Engineer: How does an antibody grip a mostly helical surface where small alanines sit among charged side chains? It has to cover nonpolar patches while finding partners for the charges it takes out of water. Our target is the GST C-terminal domain of maleylpyruvate isomerase from Ralstonia sp.

Target sequence: DADGRQRVRALAAIVGCDIHPINNRRILEYLRKTFGADEAAINAWCGTWISAGFDAYEALLAVDPKRGRYSFGDTPTLADCYLVPQVESARRFQVDLTPYPLIRAVDAACGELDAFRRAAPAAQPDSA

Starting antibody Fv: VH: QVQLQQSGAELVRPGTSVKMSCKAAGYSSSYDPLGWIKQRPGHGLEWIGDILPATGEANYNEKFKVKATLTADTSSVTAYMQLSSLTSEDSAIYYCTRLDQSGNRYWGQGTLVTVSA VL: DIVMTQSPSSLAMSVGQKVTLSCKSSQSLSRPGSDIQYLAWYQQKPGQSPKMLVYFASNRASGVPDRFIGSGSGTDFTLTISSVQAEDLADYFCQQSYSAPYTFGAGTKLELK

Folding the sequences together gives this model.
């Protein structure tokens, strides 16, 4: 319904408007070139804004009485499409995800979906 | 309401191991993290760690990383904690916790472990 | 580890009185640029498991009466019971979830006169 669409858009906007633009390649290159940022500084920058966005995302998930398996209900939405790659990015930048149990749960649920599993083929375990 | 059903009390000898369980009754979700908490009189509450039952991913308090092993069975929505090399310091009530769909964090009834020579 | 310090250790009050419990953390429980406070309050009645009262410092958990009011930020947090009832006899704990390992305060025991 209209309230659900607004909530899905709000969740997606955290990643798409609040995290991704400030951490995109042109910003990181500017920090390196103009301010001499080393890799540790770049990781700290990315982690800062990912954590700020995840704080908001987690809080929105926590107050939703109808929260289901994914970011909104039991069917994946656009919000999950934004969230899952951002969680992977957070892991690459070594962001501590323990404060975000709901985000972790949604990411795990999405990881069982064919579309998300196919997007990460290198993560498949090898049989010995 | 979600109910977490923990295994019964254990009376064990020092140096042995014990394995306890935590199962969601009446409702289950294998994607929500399930946490474990130790409570001793005079020592308060201590977070041991949590586990995602669907993936087996666990996070540990470093203090307990050698002492405790967290595992889970997704098909029965049961989480397990094994404590090894038991000493009198391990005598405590051990709780499991998880969120319900209303955002409340619910605790099991606790498993009392008594380590006695 | 983040140390959580609660005061007082115990408190005796009459039904209807206002009670304020204190919890201090050894470091801020919010990130720069974020208003989220990673502090929860739990109630444990004798012989029972803990029950969550408040999360994110000020959000009452579902089903918790209006008289339980969490507030505070940074390193200083309070739980206020605006008008104590007989059933509020319990131990009260604060817990931070800002960083692992999560840590708890030692508790405040509320006794009724």
């Amino acid at each position: 319904d209209a309230d659900g669409r607004q909530r899905v858009r709000a969740l997606a906007a955290i990643v798409g408007c609040d995290i991704h633009p400030i951490n995109n390649r042109r910003i990181l290159e500017y920090l390196r070139k103009t301010f001499g940022a080393d890799e540790a500084a770049i990781n700290a920058w990315c982690g800062t804004w990912i954590s700020a966005g995840f704080d908001a995302y987690e809080a929105l998930l926590a107050v939703d009485p109808k929260r289901g398996r994914y970011s909104f209900g039991d069917t994946p939405t656009l919000a999950d499409c934004y969230l899952v790659p951002q969680v992977e990015s957070a892991r690459r930048f070594q962001v501590d995800l323990t404060p975000y149990p709901l985000i972790r749960a949604v990411d795990a649920a999405c990881g069982e979906l064919d579309a998300f599993r196919r997007a990460a083929p290198a993560a498949q375990p090898d049989s010995a | 309401q979600v109910q977490l059903q923990q295994s019964g009390a254990e009376l064990v000898r020092p140096g042995t191991s014990v394995k306890m369980s935590c199962k969601a009754a009446g409702y289950s979700s294998s994607y929500d993290p399930l946490g474990w908490i130790k409570q001793r009189p005079g020592h308060g509450l201590e977070w041991i760690g949590d586990i995602l039952p669907a993936t087996g991913e666990a996070n540990y308090n470093e203090k307990f990383k050698v002492k405790a092993t967290l595992t889970a069975d997704t098909s029965s929505v049961t989480a397990y904690m094994q404590l090894s090399s038991l000493t009198s310091e391990d005598s405590a009530i051990y709780y499991c916790t998880r969120l319900d769909q209303s955002g409340n964090r619910y605790w099991g009834q606790g498993t009392l472990v008594t380590v006695s020579a | 580890d983040i140390v959580m310090t609660q005061s007082p250790s115990s408190l005796a009050m009459s039904v209807g009185q206002k009670v304020t419990l204190s919890c201090k953390s050894s470091q801020s429980l919010s990130r720069p640029g974020s208003d989220i406070q990673y502090l929860a309050w739990y109630q444990q009645k004798p012989g029972q498991s803990p029950k969550m009262l408040v999360y994110f410092a000020s959000n009452r958990a579902s089903g918790v009466p209006d008289r339980f009011i969490g507030s505070g930020s940074g390193t200083d947090f309070t739980l206020t019971i605006s008008s104590v009832q007989a059933e509020d006899l319990a131990d009260y704990f604060c817990q931070q979830s800002y960083s692992a390992p999560y840590t708890f305060g030692a508790g405040t025991k509320l006794e009724l006169k």

Analyst: The structures and the effect of every swap are inferred by computation, and none is measured. HC and LC mark the binder's heavy and light chains, numbered sequentially along each; residues without a prefix belong to the target. Each round starts from the incumbent, the best design so far.

Engineer: HC G103, in CDR-H3, only grazes the target's A62. Does HC G103A reduce affinity?

Analyst: No, predicted affinity increases, and the swap is kept. The alanine packs against A62, so its methyl group probably fills a small gap.

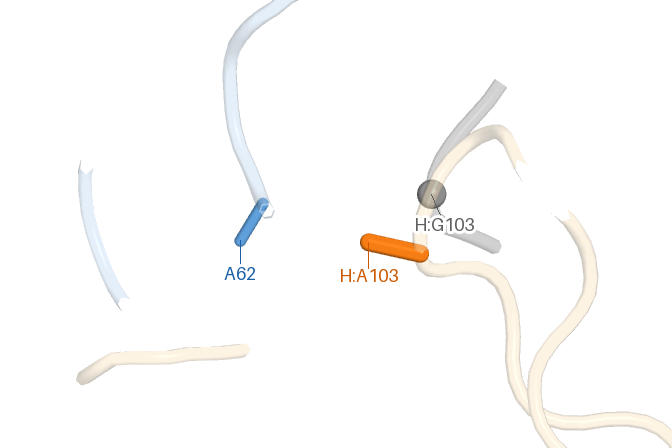
HC G103A beside target A62, with the old side chain gray, the new one orange and target residues blue. Only one of the repeated predictions is pictured each time, with dashes for its possible hydrogen bonds; the description keeps to bonds found in a majority of the models.

Engineer: Next door, HC S102 also brushes A62. Does HC S102E help, hurt or do nothing?

Analyst: It hurts predicted binding badly and is dropped. No reliable pose emerges, so contacts cannot explain the loss, though a long, charged side chain may be hard to accommodate here.

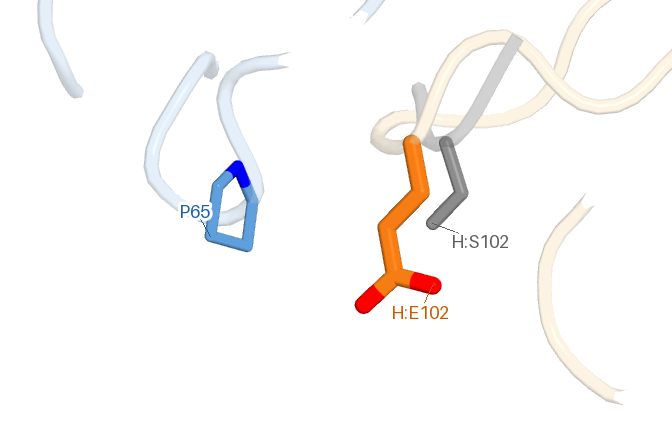
HC S102E, shown with target P65.

Engineer: LC Y55, in the framework, lightly touches A62 and V63. Is the LC Y55D version a better binder than the incumbent?

Analyst: No, it is predicted to be far poorer, and its placement is uncertain. Trading an aromatic ring for a carboxylate beside two nonpolar residues is plausibly costly.

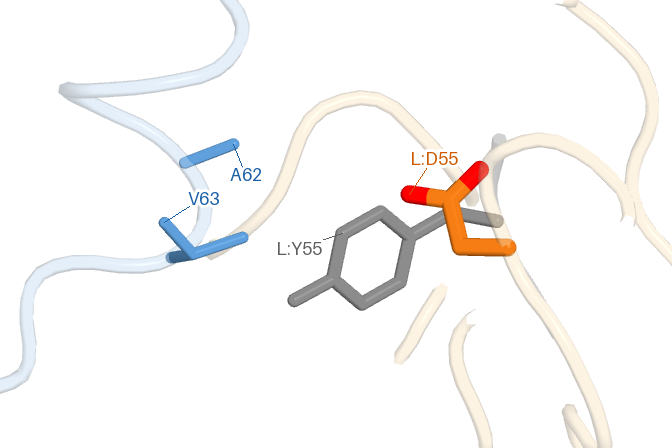
LC Y55D near target A62 and V63.

Engineer: Say we combine LC R31L and LC F56L. The CDR-L1 arginine packs against S51 and D55, forms a salt bridge with D55 and hydrogen-bonds to Y100. The CDR-L2 phenylalanine rests on A59. Gain, loss or no real change?

Analyst: A large predicted loss, with no dependable pose. Leucine cannot replace the arginine's polar bonds, a likely cause, but the two swaps cannot be separated.

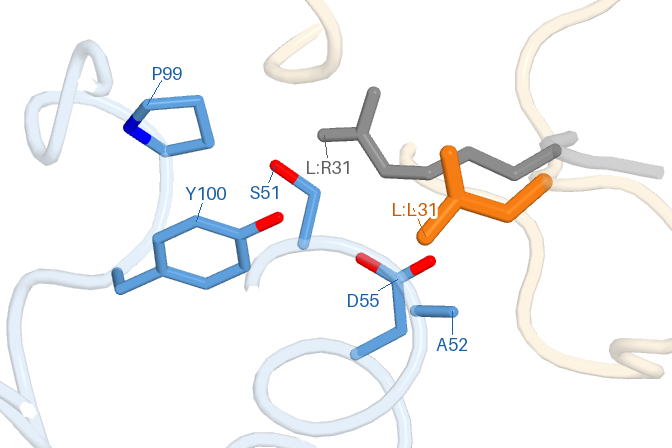
LC R31L laid onto the earlier design's pose, with target S51, A52, D55, P99 and Y100.

Engineer: HC S30, in CDR-H1, has no lasting contact, while LC Y38, in CDR-L1, packs against D55 and hydrogen-bonds to it. Do HC S30K and LC Y38W together reduce affinity?

Analyst: No, computed affinity rises, and both join the incumbent. The lysine forms a salt bridge with E112. The tryptophan keeps both D55 interactions and adds packing against Y100. Elsewhere, HC L52 meets A108 and LC F56 meets A62. The charge pair, the broader ring or both could be responsible.

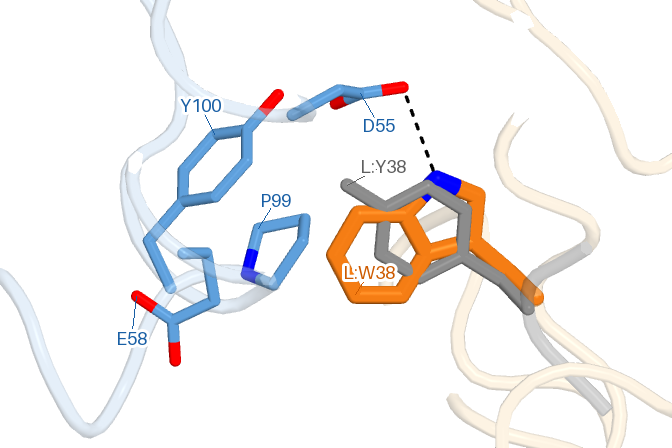
LC Y38W with target D55, E58, P99 and Y100.

Engineer: HC E57, in CDR-H2, makes a salt bridge with R91, and HC L99, in CDR-H3, lies against P101 and L102. How do you rate HC E57L with HC L99P?

Analyst: The pair hurts modelled binding. The R91 bridge disappears, and proline reaches only P101. Contacts with A108, T98 and A62 are also lost. New ones, including a bridge from HC D100 to R67, apparently fail to compensate, though neither swap can be blamed alone.

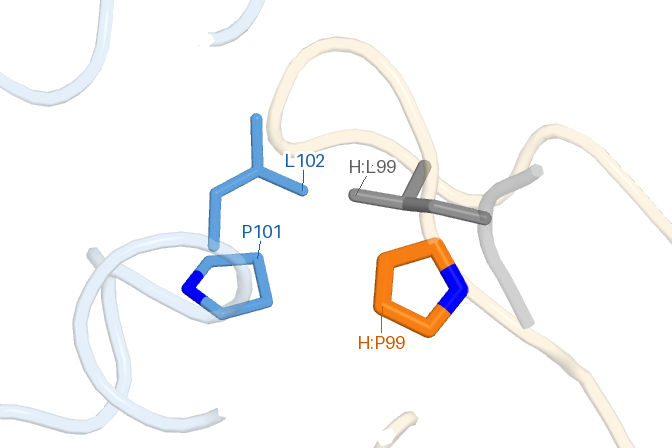
HC L99P with target P101 and L102.

Engineer: HC Q101, in CDR-H3, skims D64, R67 and G68. Does HC Q101T make a better binder?

Analyst: No, a poorer one is predicted. Threonine just grazes A62, while HC W47, HC L52 and HC L99 lose their packing against T98, A108 and L102, respectively. Branching near the backbone may reshape the loop and shift the heavy chain's fit.

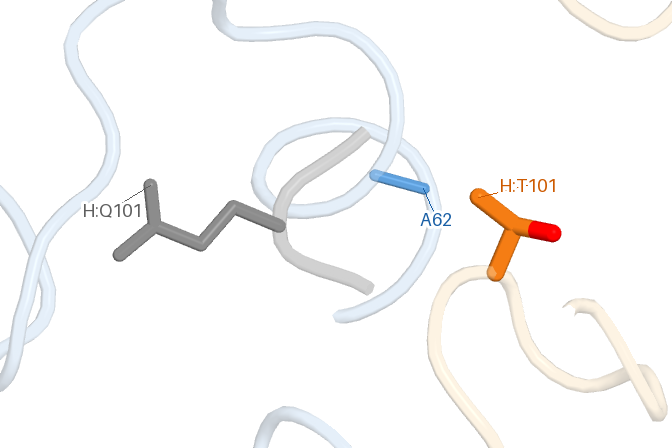
HC Q101T near target A62, with the old binder laid onto the new pose.

Engineer: Suppose this round introduces HC L52R in CDR-H2, where the leucine sits against A108. Gain, loss or neither?

Analyst: A large computed loss, leaving no trustworthy pose. An alanine surface offers arginine's charge no partner, and nearby R91 and R104 may repel it.

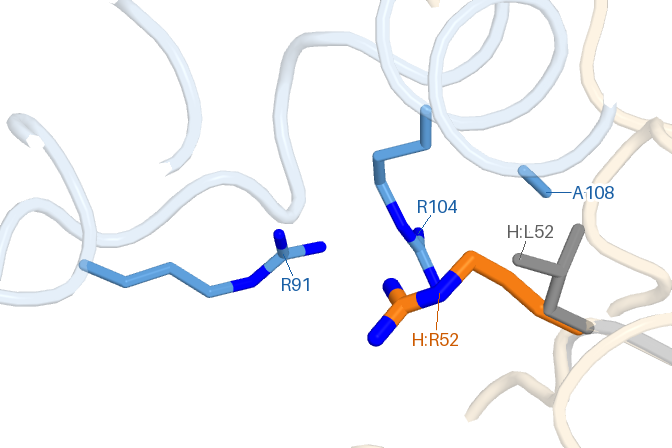
HC L52R laid onto the earlier design's pose, with target R91, R104 and A108.

Engineer: LC F56 covers A59 and A62. Does LC F56W lower affinity?

Analyst: Yes, predicted affinity falls. Tryptophan covers the same alanines, and contacts appear elsewhere with T48, D96 and P99. However, HC A103 loses A62, LC I36 loses A59 and HC L99 loses L102. The bigger ring may prop its neighbours away from the target.

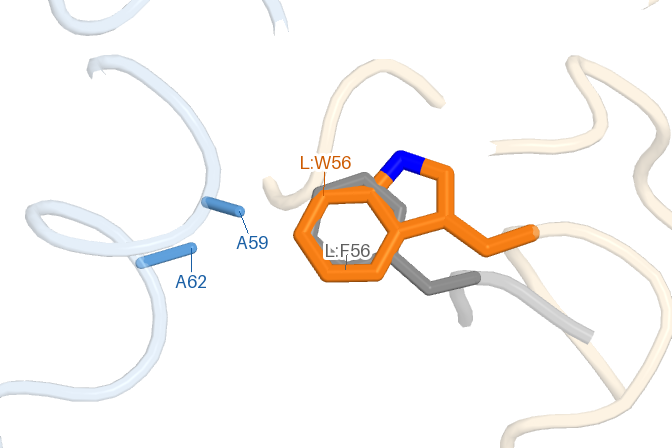
LC F56W with target A59 and A62.

Engineer: HC N59, in CDR-H2, hydrogen-bonds to T98. Is HC N59Y helpful, harmful or neutral?

Analyst: Harmful, by the prediction. Tyrosine packs against T98 and R104, but the hydrogen bond goes, along with some packing by HC Y31, HC P33 and HC W47. A compact polar residue seems to fit better.

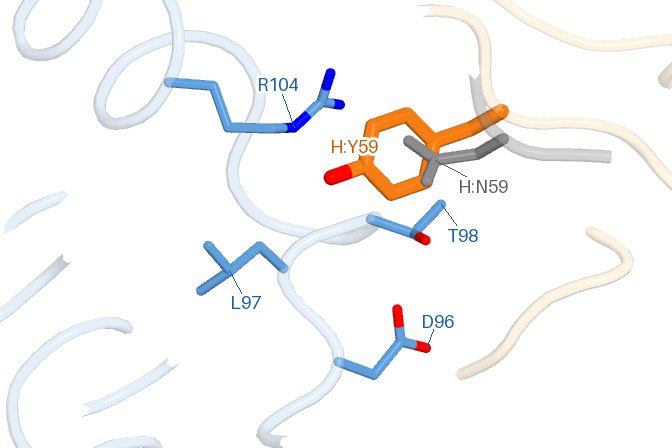
HC N59Y among target D96, L97, T98 and R104.

Engineer: LC Y102, in CDR-L3, leans on T98 and hydrogen-bonds to its backbone. Does LC Y102F beat the incumbent?

Analyst: Yes, it is the better predicted binder and carries forward. Phenylalanine gives up the hydrogen bond but packs against both T98 and P99. Perhaps the hydroxyl's bond does not repay the cost of taking it out of water.

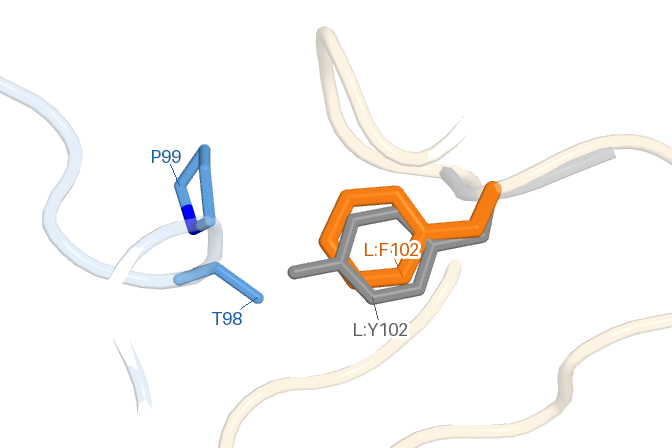
LC Y102F with target T98 and P99.

Engineer: In CDR-L1, LC G33 hardly reaches W49 and A52, while LC S34 packs against D55 and hydrogen-bonds to it. Say we make LC G33I and LC S34G. What happens to binding?

Analyst: A large loss is predicted. Isoleucine packs against W49 and A52, but glycine holds nothing, LC W38 loses its D55 hydrogen bond and HC A103 leaves A62. Disrupted bonding around D55 is a likely cause, though either swap could contribute.

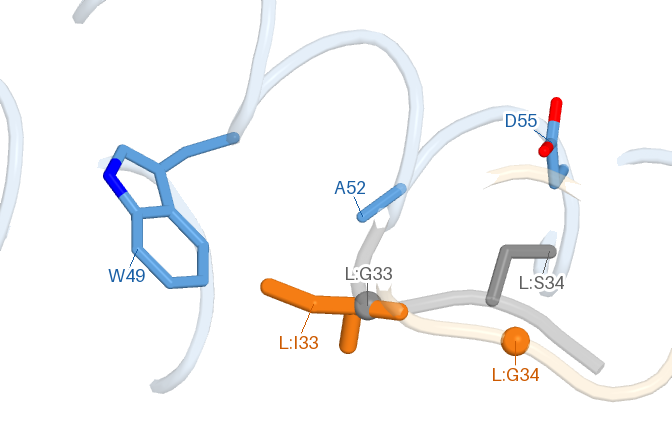
LC G33I and LC S34G with target W49, A52 and D55.

Engineer: In the same loop, LC P32 makes glancing contact with T48 and A52. Does LC P32Y reduce affinity?

Analyst: No, modelled affinity is about steady, and the incumbent stays. Tyrosine packs against W49, which suggests that an extra contact there need not add strength.

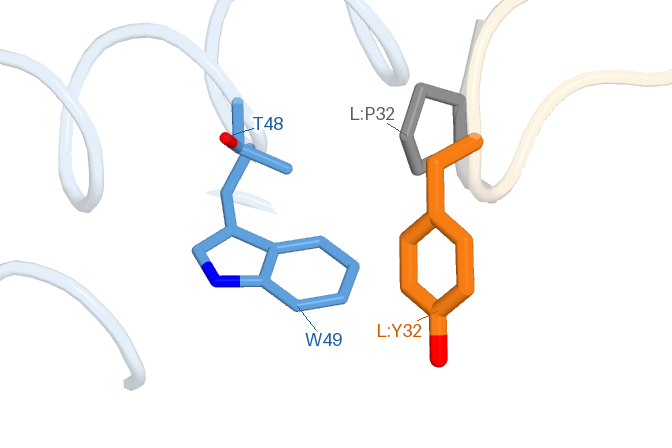
LC P32Y with target T48 and W49.

Engineer: LC R31 bridges to D55, and LC Y98, in CDR-L3, brushes P99. How does LC R31E with LC Y98R rate?

Analyst: It hurts predicted binding severely, and no convincing pose remains. Glutamate would put a negative charge beside D55, so repulsion is plausible, but the new arginine may also matter.

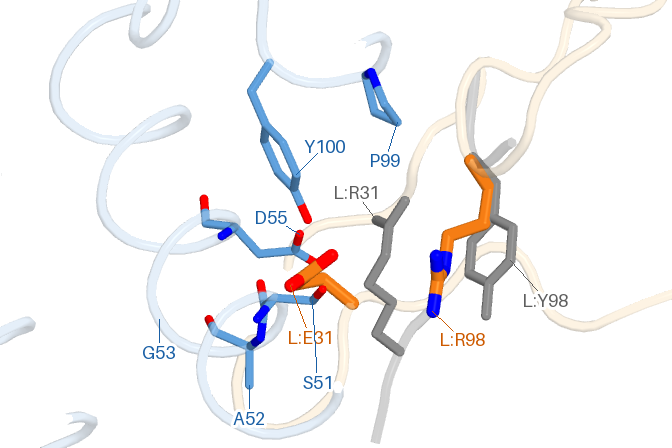
LC R31E and LC Y98R laid onto the earlier design's pose, with target S51, A52, G53, D55, P99 and Y100.

Engineer: With LC F56 on A59 and A62, and LC Y98 just reaching P99, is LC F56G plus LC Y98F a better binder?

Analyst: No, it is expected to be poorer. Glycine loses both alanines, the new phenylalanine still only grazes P99, and LC S34 picks up A52. The missing CDR-L2 ring is the likelier cause, although this round does not isolate it.

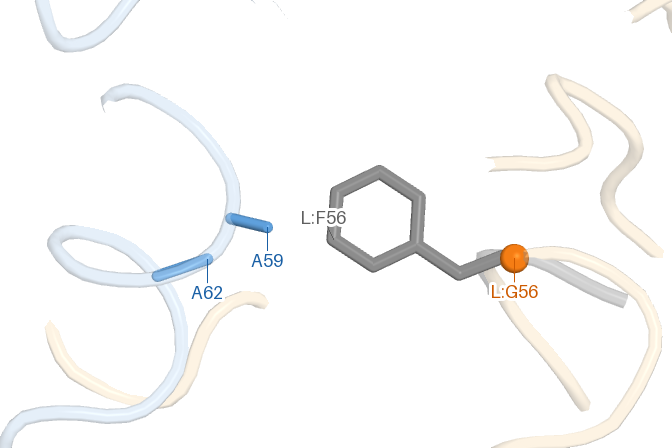
LC F56G with target A59 and A62.

Engineer: LC I36, in CDR-L1, packs against D55 and A59. If we engineer in LC I36R, is it a gain, a loss or no change?

Analyst: A predicted loss. Arginine keeps A59 but forms no bridge with D55. HC Q101 replaces HC A103 against A62, LC S34 loses its D55 packing, and HC R98 comes close to the like-charged R67. The longer side chain seems to disturb the fit.

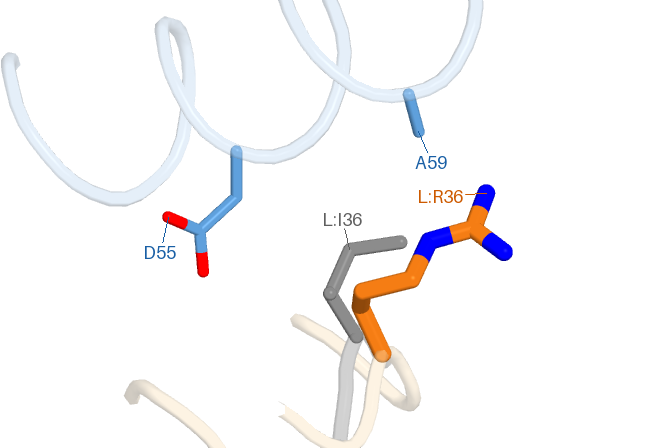
LC I36R with target D55 and A59.

Engineer: Which design comes out best overall?

Analyst: The one carrying HC S30K, HC G103A, LC Y38W and LC Y102F. It is predicted to bind far better than the start, with moderate confidence in its modelled interface.

Final sequence: VH: QVQLQQSGAELVRPGTSVKMSCKAAGYSSKYDPLGWIKQRPGHGLEWIGDILPATGEANYNEKFKVKATLTADTSSVTAYMQLSSLTSEDSAIYYCTRLDQSANRYWGQGTLVTVSA VL: DIVMTQSPSSLAMSVGQKVTLSCKSSQSLSRPGSDIQWLAWYQQKPGQSPKMLVYFASNRASGVPDRFIGSGSGTDFTLTISSVQAEDLADYFCQQSYSAPFTFGAGTKLELK

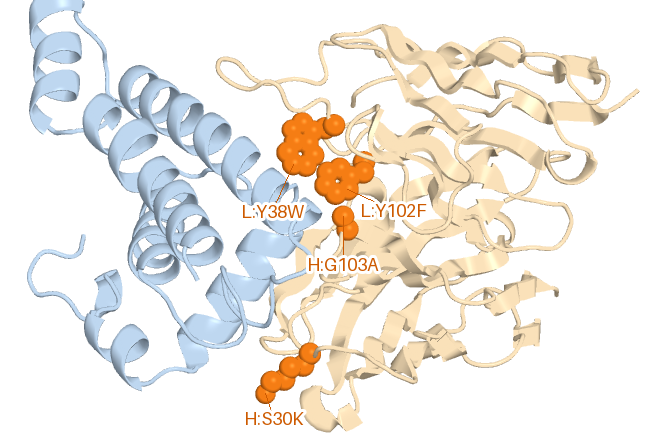
The final complex, with the target pale blue, the binder pale orange and side chains that differ from the start as orange spheres.

Engineer: So what does this target want from a binder?

Analyst: The predictions favor partners for its charges. D55 takes a salt bridge from LC R31 and hydrogen bonds from LC S34 and LC W38. E112 pairs with HC K30 and HC Y31, and R104 with HC D50.

They also favor closely fitting nonpolar groups: LC I36, LC F56 and HC A103 over A59 and A62, HC L52 and the HC Y31 ring around A108, and HC L99 on P101. The loop at T98 and P99 suits a plain aromatic ring at LC 102 and a small hydrogen-bonding residue at HC 59.

They argue against putting charges by the alanine patches, stripping D55 of its partners, or adding bulk at LC 56 or HC 59, where new contacts come at the expense of existing ones.